Target: DNA polymerase III subunit chi, from Burkholderiales

Target sequence: MTEVEFHVNVPDRLQYACRLLRKASRKGFRVAVTGSPATLNELDRHLWRFEAEEFLPHVRVASAGVESSGQRRSPVWLVDEASLGVELAVLVNLGDQLASGFEGYRRLIEVVSDDDTERDAGRQRWKQYLARGYAPRKHEVAS

Starting binder sequence: MTLDELAERIKEVARKVYGNTKTLEKLEDELDIAAEEKDEEYYEFIKKSALEFLERLEEKAKQ

All structures and outcomes here are computed predictions, and experiments might show something different.

## Step 1: F45L

Problem: Binder Phe45, in helix 3, rests against the target's Pro57, Gly70, Gln71 and Ser74. Is the F45L variant predicted to bind worse?

Solution: Yes, worse, so the starting sequence remains the working design. The variant cannot be placed reliably on the target. Leucine probably fills this broad patch less fully than an aromatic ring.

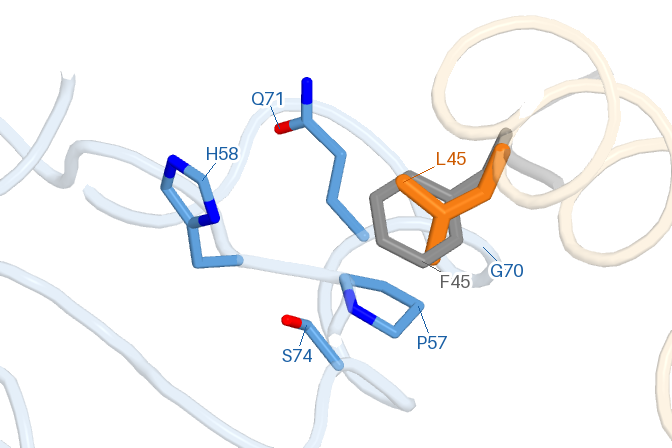
F45L, overlaid on the earlier pose near target Pro57, Gly70, Gln71 and Ser74, with the old side chain gray, the new one orange and target residues blue. The close-ups each come from a single predicted structure, whose polar contacts are dashed; the text goes by what most predictions agree on, which may be fewer bonds.

## Step 2: E30S

Problem: Binder Glu30, in helix 2, only grazes target Phe55. Does the E30S variant hold on more tightly?

Solution: Seemingly yes, by prediction, and E30S enters the working design. Ser30 settles against target Phe55. A small, neutral side chain likely suits the ring better than a longer, charged one.

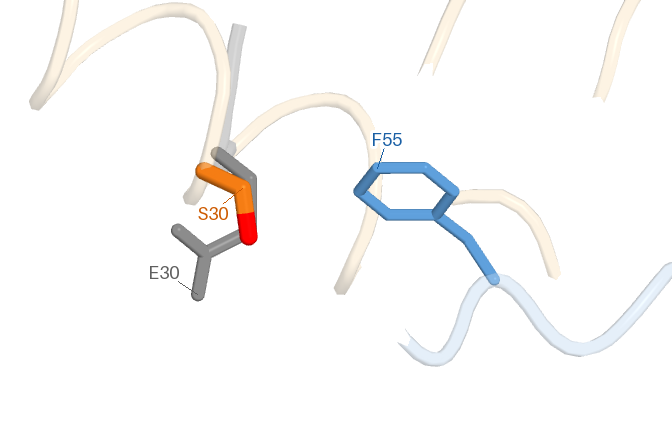
E30S beside target Phe55.

## Step 3: E41D

Problem: Binder Glu41, in helix 3, hydrogen-bonds to target Ser69, including its backbone. If we introduce E41D, should we expect improvement?

Solution: No, expect no meaningful difference, and Glu41 stays. Asp41 still bonds to target Ser69 but loses the backbone link, which suggests that link is dispensable.

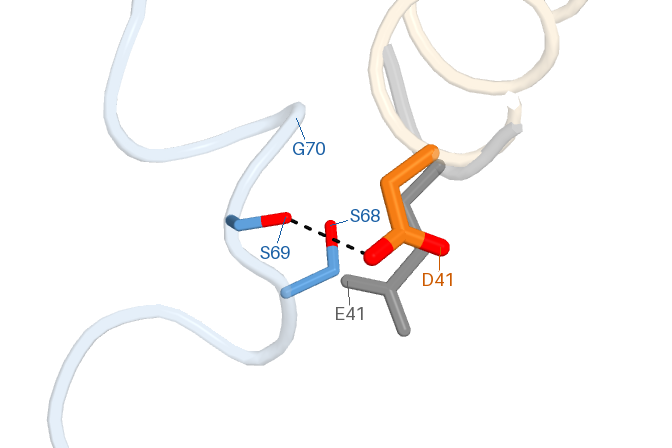
E41D with target Ser68, Ser69 and Gly70.

## Step 4: I46R

Problem: Binder Ile46, in helix 3, has only faint contact with target Pro57. Is I46R good or bad for binding?

Solution: Bad, as modelled, so Ile46 is kept. No dependable arrangement of the complex emerges. Arginine may be too long and too polar for these nonpolar surroundings.

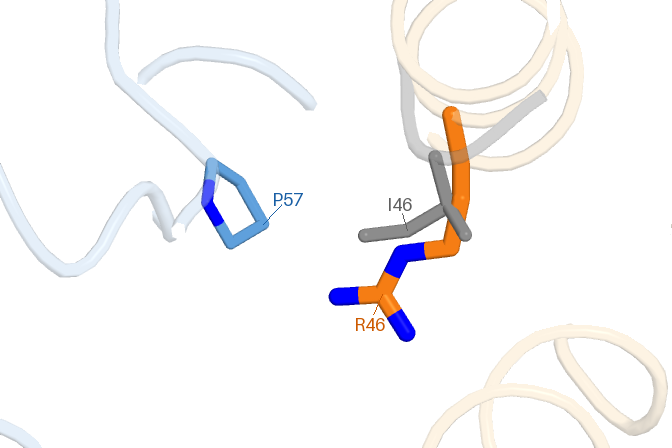
I46R, overlaid on the earlier pose near target Pro57.

## Step 5: E52R

Problem: Binder Glu52, in helix 3, lies against target Trp48. Does E52R retain, exceed or fall short of the working design's predicted binding?

Solution: It falls short and is dropped. Arg52 keeps the contact with target Trp48 and adds a salt bridge to target Asp44, so the contacts do not explain the decline.

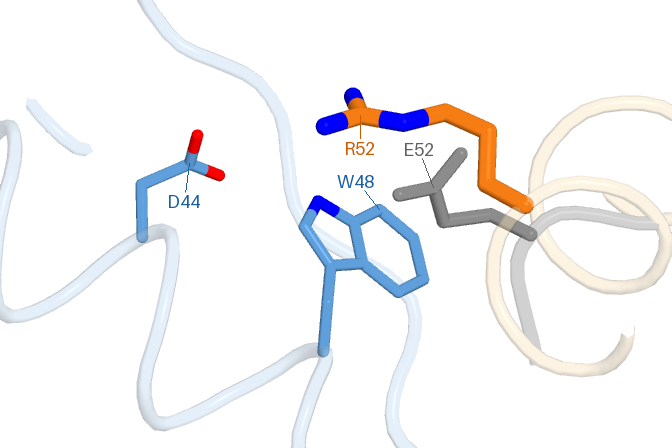
E52R with target Asp44 and Trp48.

## Step 6: Y18R

Problem: Binder Tyr18, in helix 1, just brushes target Glu51. Is the Y18R variant going to bind worse?

Solution: Yes, the prediction is worse, and Tyr18 stays. The variant's position is uncertain. Although arginine could in principle pair with the target's glutamate, the tyrosine ring may matter more, perhaps by supporting the binder's fold.

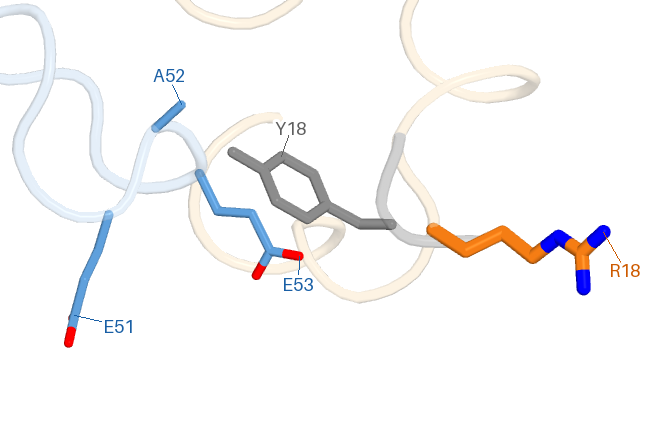
Y18R, overlaid on the earlier pose near target Glu51, Ala52 and Glu53.

## Step 7: A50W

Problem: Binder Ala50, in helix 3, touches target Phe55. Does the A50W variant grip the target more tightly?

Solution: Seemingly not; its predicted grip loosens greatly, so Ala50 remains. No trustworthy bound structure results. Tryptophan probably overcrowds a space beside the target's ring where a methyl group fits.

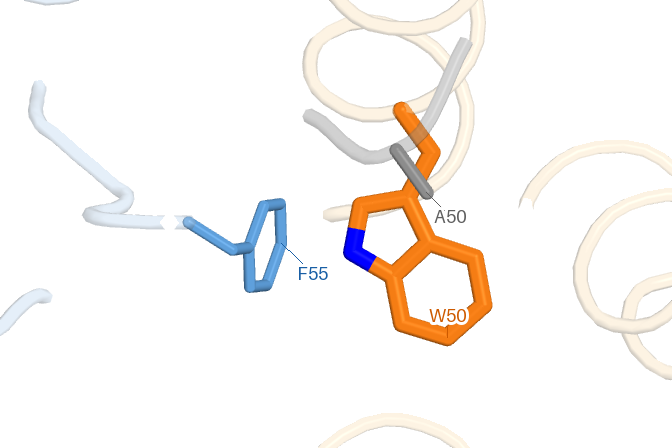
A50W, overlaid on the earlier pose beside target Phe55.

## Step 8: L27M and E52I

Problem: Binder Leu27, in helix 2, contacts target Phe55, while binder Glu52 contacts target Trp48. If we introduce L27M and E52I together, should the binder improve?

Solution: No, expect much the same binding, and neither change is kept. Both new residues keep the old partners, and binder Thr23 gains a hydrogen bond to the backbone of target Glu53. Both changes may be tolerated, though opposing effects could also cancel.

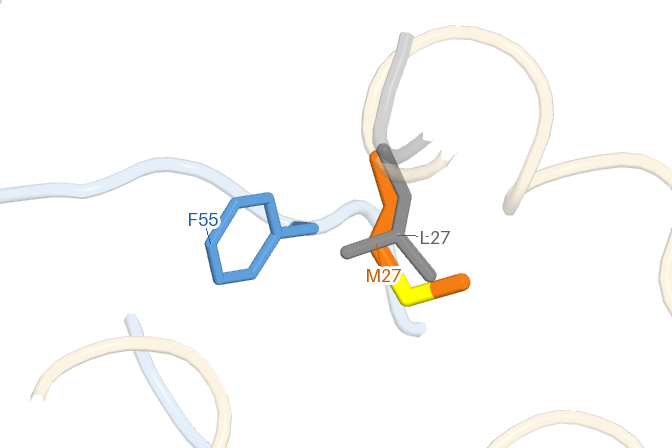
L27M beside target Phe55.

## Step 9: L27F

Problem: The binder's Leu27 sits against the ring of target Phe55. Good or bad for binding: L27F?

Solution: Bad, by prediction, so leucine stays. The new contacts are too uncertain to describe. A rigid ring may fit this spot less easily than leucine or flexible methionine.

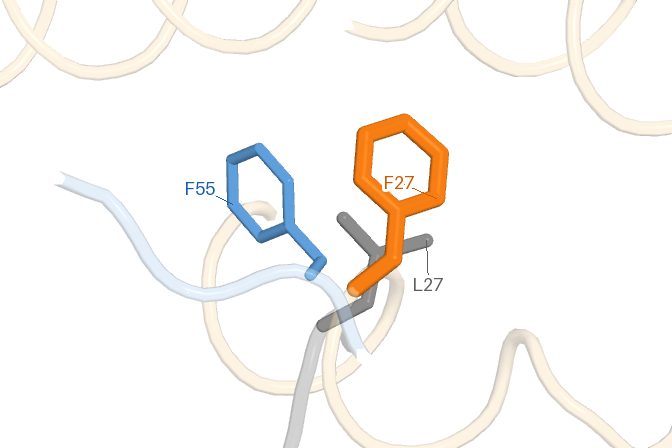
L27F beside target Phe55.

## Step 10: L27R

Problem: L27R puts a positive charge where binder Leu27 meets target Phe55. Does the variant match, exceed or fall short of the working design?

Solution: It falls far short in computed binding and is discarded. It finds no reliable seat on the target. Burying a charge is likely costly here, and the variants together point to a nonpolar, nonaromatic side chain.

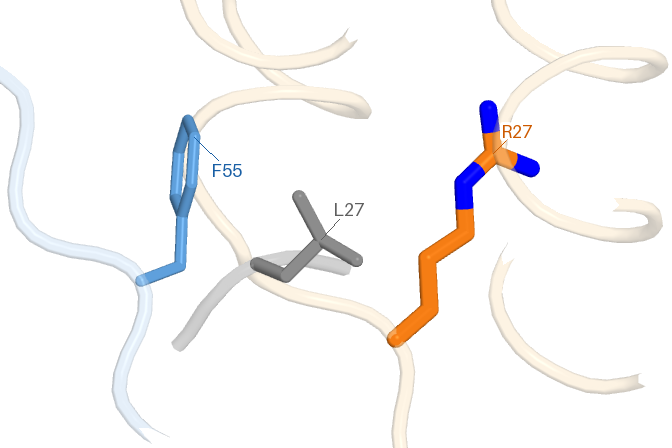
L27R, overlaid on the earlier pose beside target Phe55.

## Step 11: E41L

Problem: Binder Glu41 forms hydrogen bonds with target Ser69. Is the E41L variant expected to bind worse?

Solution: Yes, worse, and Glu41 is retained. The bound arrangement is unclear, but leucine's side chain cannot hydrogen-bond. Since aspartate is tolerated, this position seems to need a polar partner for target Ser69.

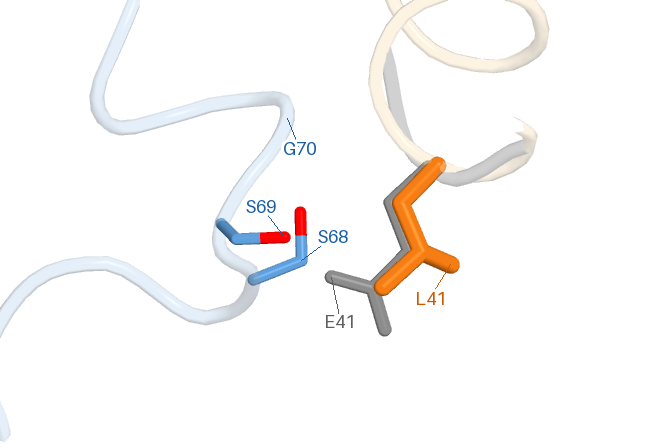
E41L with target Ser68, Ser69 and Gly70.

## Step 12: S49Q and R56E

Problem: In helix 3, binder Ser49 touches target Trp48 and Phe55, and binder Arg56 leans on that same tryptophan. With S49Q and R56E, does the binder hold on more tightly?

Solution: Seemingly yes, as modelled, and both changes join the working design. Binder Gln49 keeps serine's contacts, reaches target Pro57 and hydrogen-bonds to the backbone of target His58. Binder Glu56 lies against target Trp48 and Arg49 and forms salt bridges with target Arg45 and Arg49. Longer reach and complementary charge could each help, but this step cannot separate them.

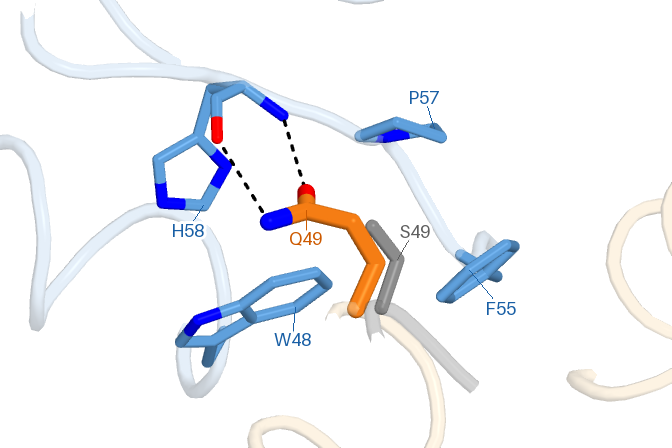
S49Q with target Trp48, Phe55, Pro57 and His58.

## Step 13: E56Q

Problem: Binder Glu56 pairs with the charges of target Arg45 and Arg49 and touches target Trp48. If we introduce E56Q, should we expect improvement?

Solution: No, expect little difference, so Glu56 stays. Gln56 still contacts target Trp48 and Arg49, trading the salt bridges for a hydrogen bond to that arginine. Binder Ala50 also gains contact with target Phe55. A neutral hydrogen-bonding group apparently serves about as well as the charge.

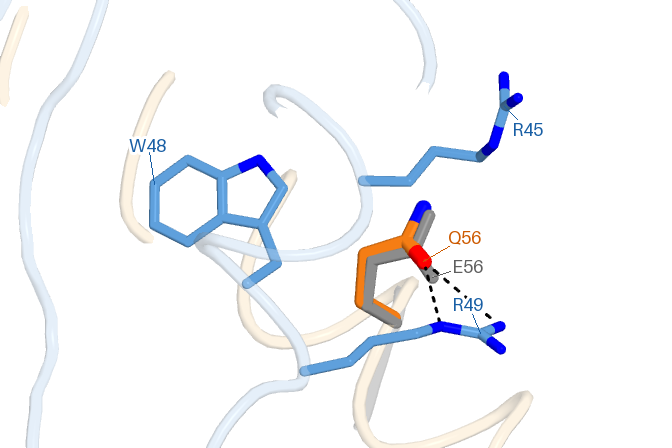
E56Q with target Arg45, Trp48 and Arg49.

## Step 14: E52H

Problem: Binder Glu52 rests on target Trp48, close to the like charge of target Asp44. Is E52H good or bad for binding?

Solution: Neither, by prediction, and Glu52 remains. His52 touches and hydrogen-bonds to target Trp48, while binder Ala50 and Phe53 gain contacts with target Phe55 and Ala52, respectively. Removing the negative charge brings no clear gain, so the repulsion probably costs little.

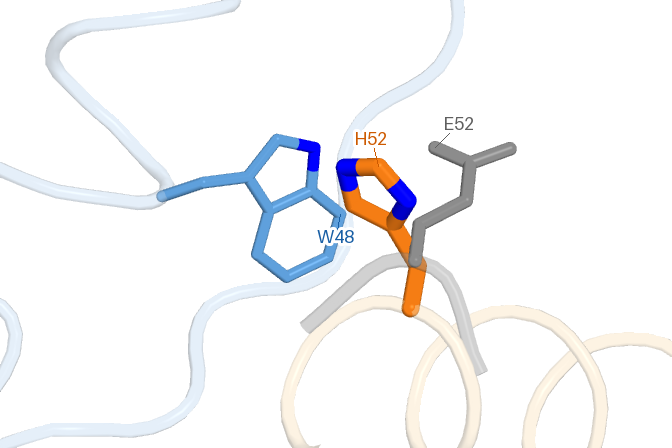
E52H beside target Trp48.

## Step 15: Y42M

Problem: Binder Tyr42, in helix 3, lies across target Gly70 and Arg73. Does Y42M retain, exceed or fall short of the working design's predicted binding?

Solution: It falls far short, so Tyr42 is kept. The variant has no convincing placement. A flat ring can cover a glycine and stack against an arginine, which methionine probably does poorly.

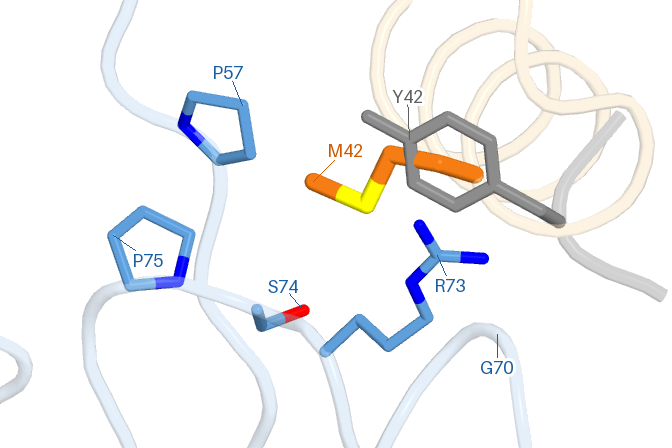
Y42M with target Pro57, Gly70, Arg73, Ser74 and Pro75.

## Step 16: Q63H

Problem: Gln63, the binder's last residue, makes only glancing contact with target Arg49. Is the Q63H variant going to bind worse?

Solution: No, it is predicted to bind about equally, and Gln63 stays. His63 has no lasting target contact, though binder Ala50 picks up target Phe55. The chain's end likely contributes little.

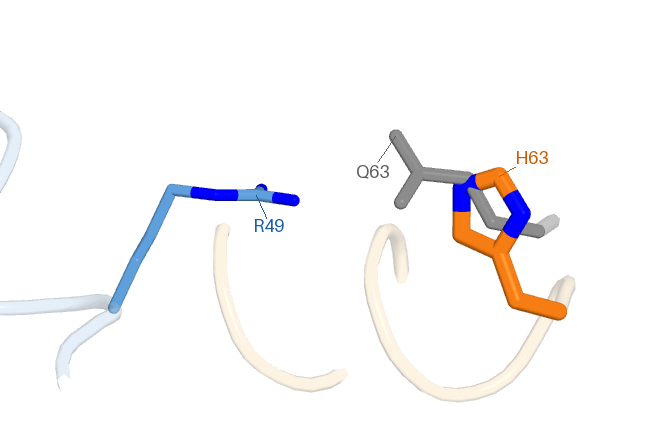
Q63H near target Arg49.

## Step 17: I46L

Problem: In the working design, binder Ile46 only skims target Phe55. Does the I46L variant hold on more tightly?

Solution: Seemingly yes, by a large predicted margin, and I46L is adopted. Leu46 fits against target Phe55 and Pro57. Leucine branches farther from the backbone than isoleucine, which likely puts its nonpolar bulk within reach of both rings.

Other contacts shift too. Binder Tyr18 gains a hydrogen bond to the backbone of target Ala52, and binder Lys26 meets target Arg26 despite their like charges. Binder Asp39 loses its salt bridge to target Arg73, and binder Glu41 its bond to the backbone of target Ser69.

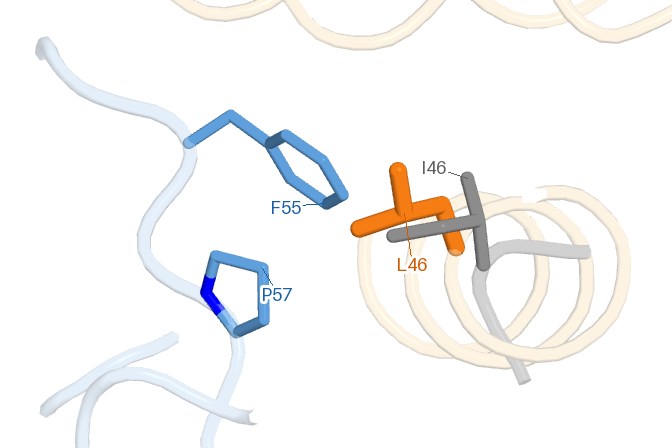
I46L with target Phe55 and Pro57.

## Step 18: E56Y

Problem: Binder Glu56 contacts target Trp48 and Arg49, forming a salt bridge with the latter. If we introduce E56Y, should the binder improve?

Solution: No, expect a decline, so Glu56 stays. Tyr56 touches both residues without the salt bridge. Binder Ser30 gains contact with target Glu54, but binder Tyr18, Thr23 and Lys26 lose interactions with target Ala52, Glu53 and Arg26, respectively. Because neutral glutamine is tolerated earlier, the likelier cause is tyrosine's bulk or the absence of any polar bond to target Arg49.

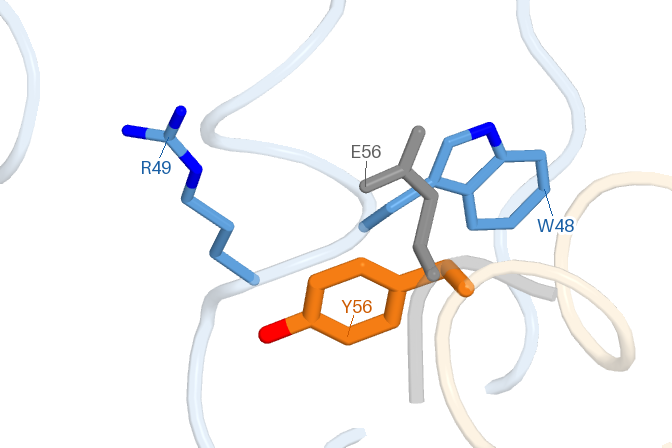
E56Y with target Trp48 and Arg49.

## What this target wants

The best design carries E30S, I46L, S49Q and R56E. It is predicted to bind far better than the start, and its interface is modelled with confidence.

Final sequence: MTLDELAERIKEVARKVYGNTKTLEKLEDSLDIAAEEKDEEYYEFLKKQALEFLEELEEKAKQ

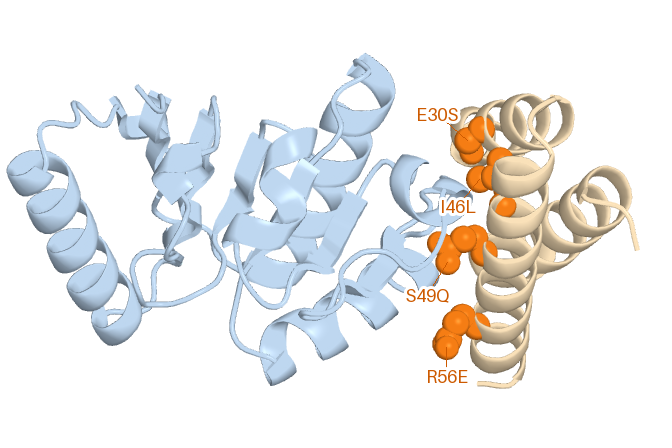
The final complex, with the target pale blue, the binder pale orange and the side chains changed by E30S, I46L, S49Q and R56E as orange spheres.

The predictions favor a close, uncharged fit around target Phe55 and Pro57. On the binder, this means leucine at 27 and 46 and small residues at 30 and 50. Binder Gln49 extends to the backbone of target His58, though its benefit is seen only together with R56E. Binder Phe53, never varied, spans target Trp48 and Phe55.

They also favor aromatic rings at binder positions 42 and 45, facing the target's stretch from Gly70 to Ser74. Polar partners complete the interface: glutamate or aspartate at binder 41 for target Ser69, and glutamate or glutamine at binder 56 for target Arg49. Binder positions 52 and 63 allow some variation.

The predictions argue against arginine at binder 18, 27, 46 or 52, against bulky rings at 27, 50 or 56, and against giving up the rings at 42 and 45 or the polar group at 41.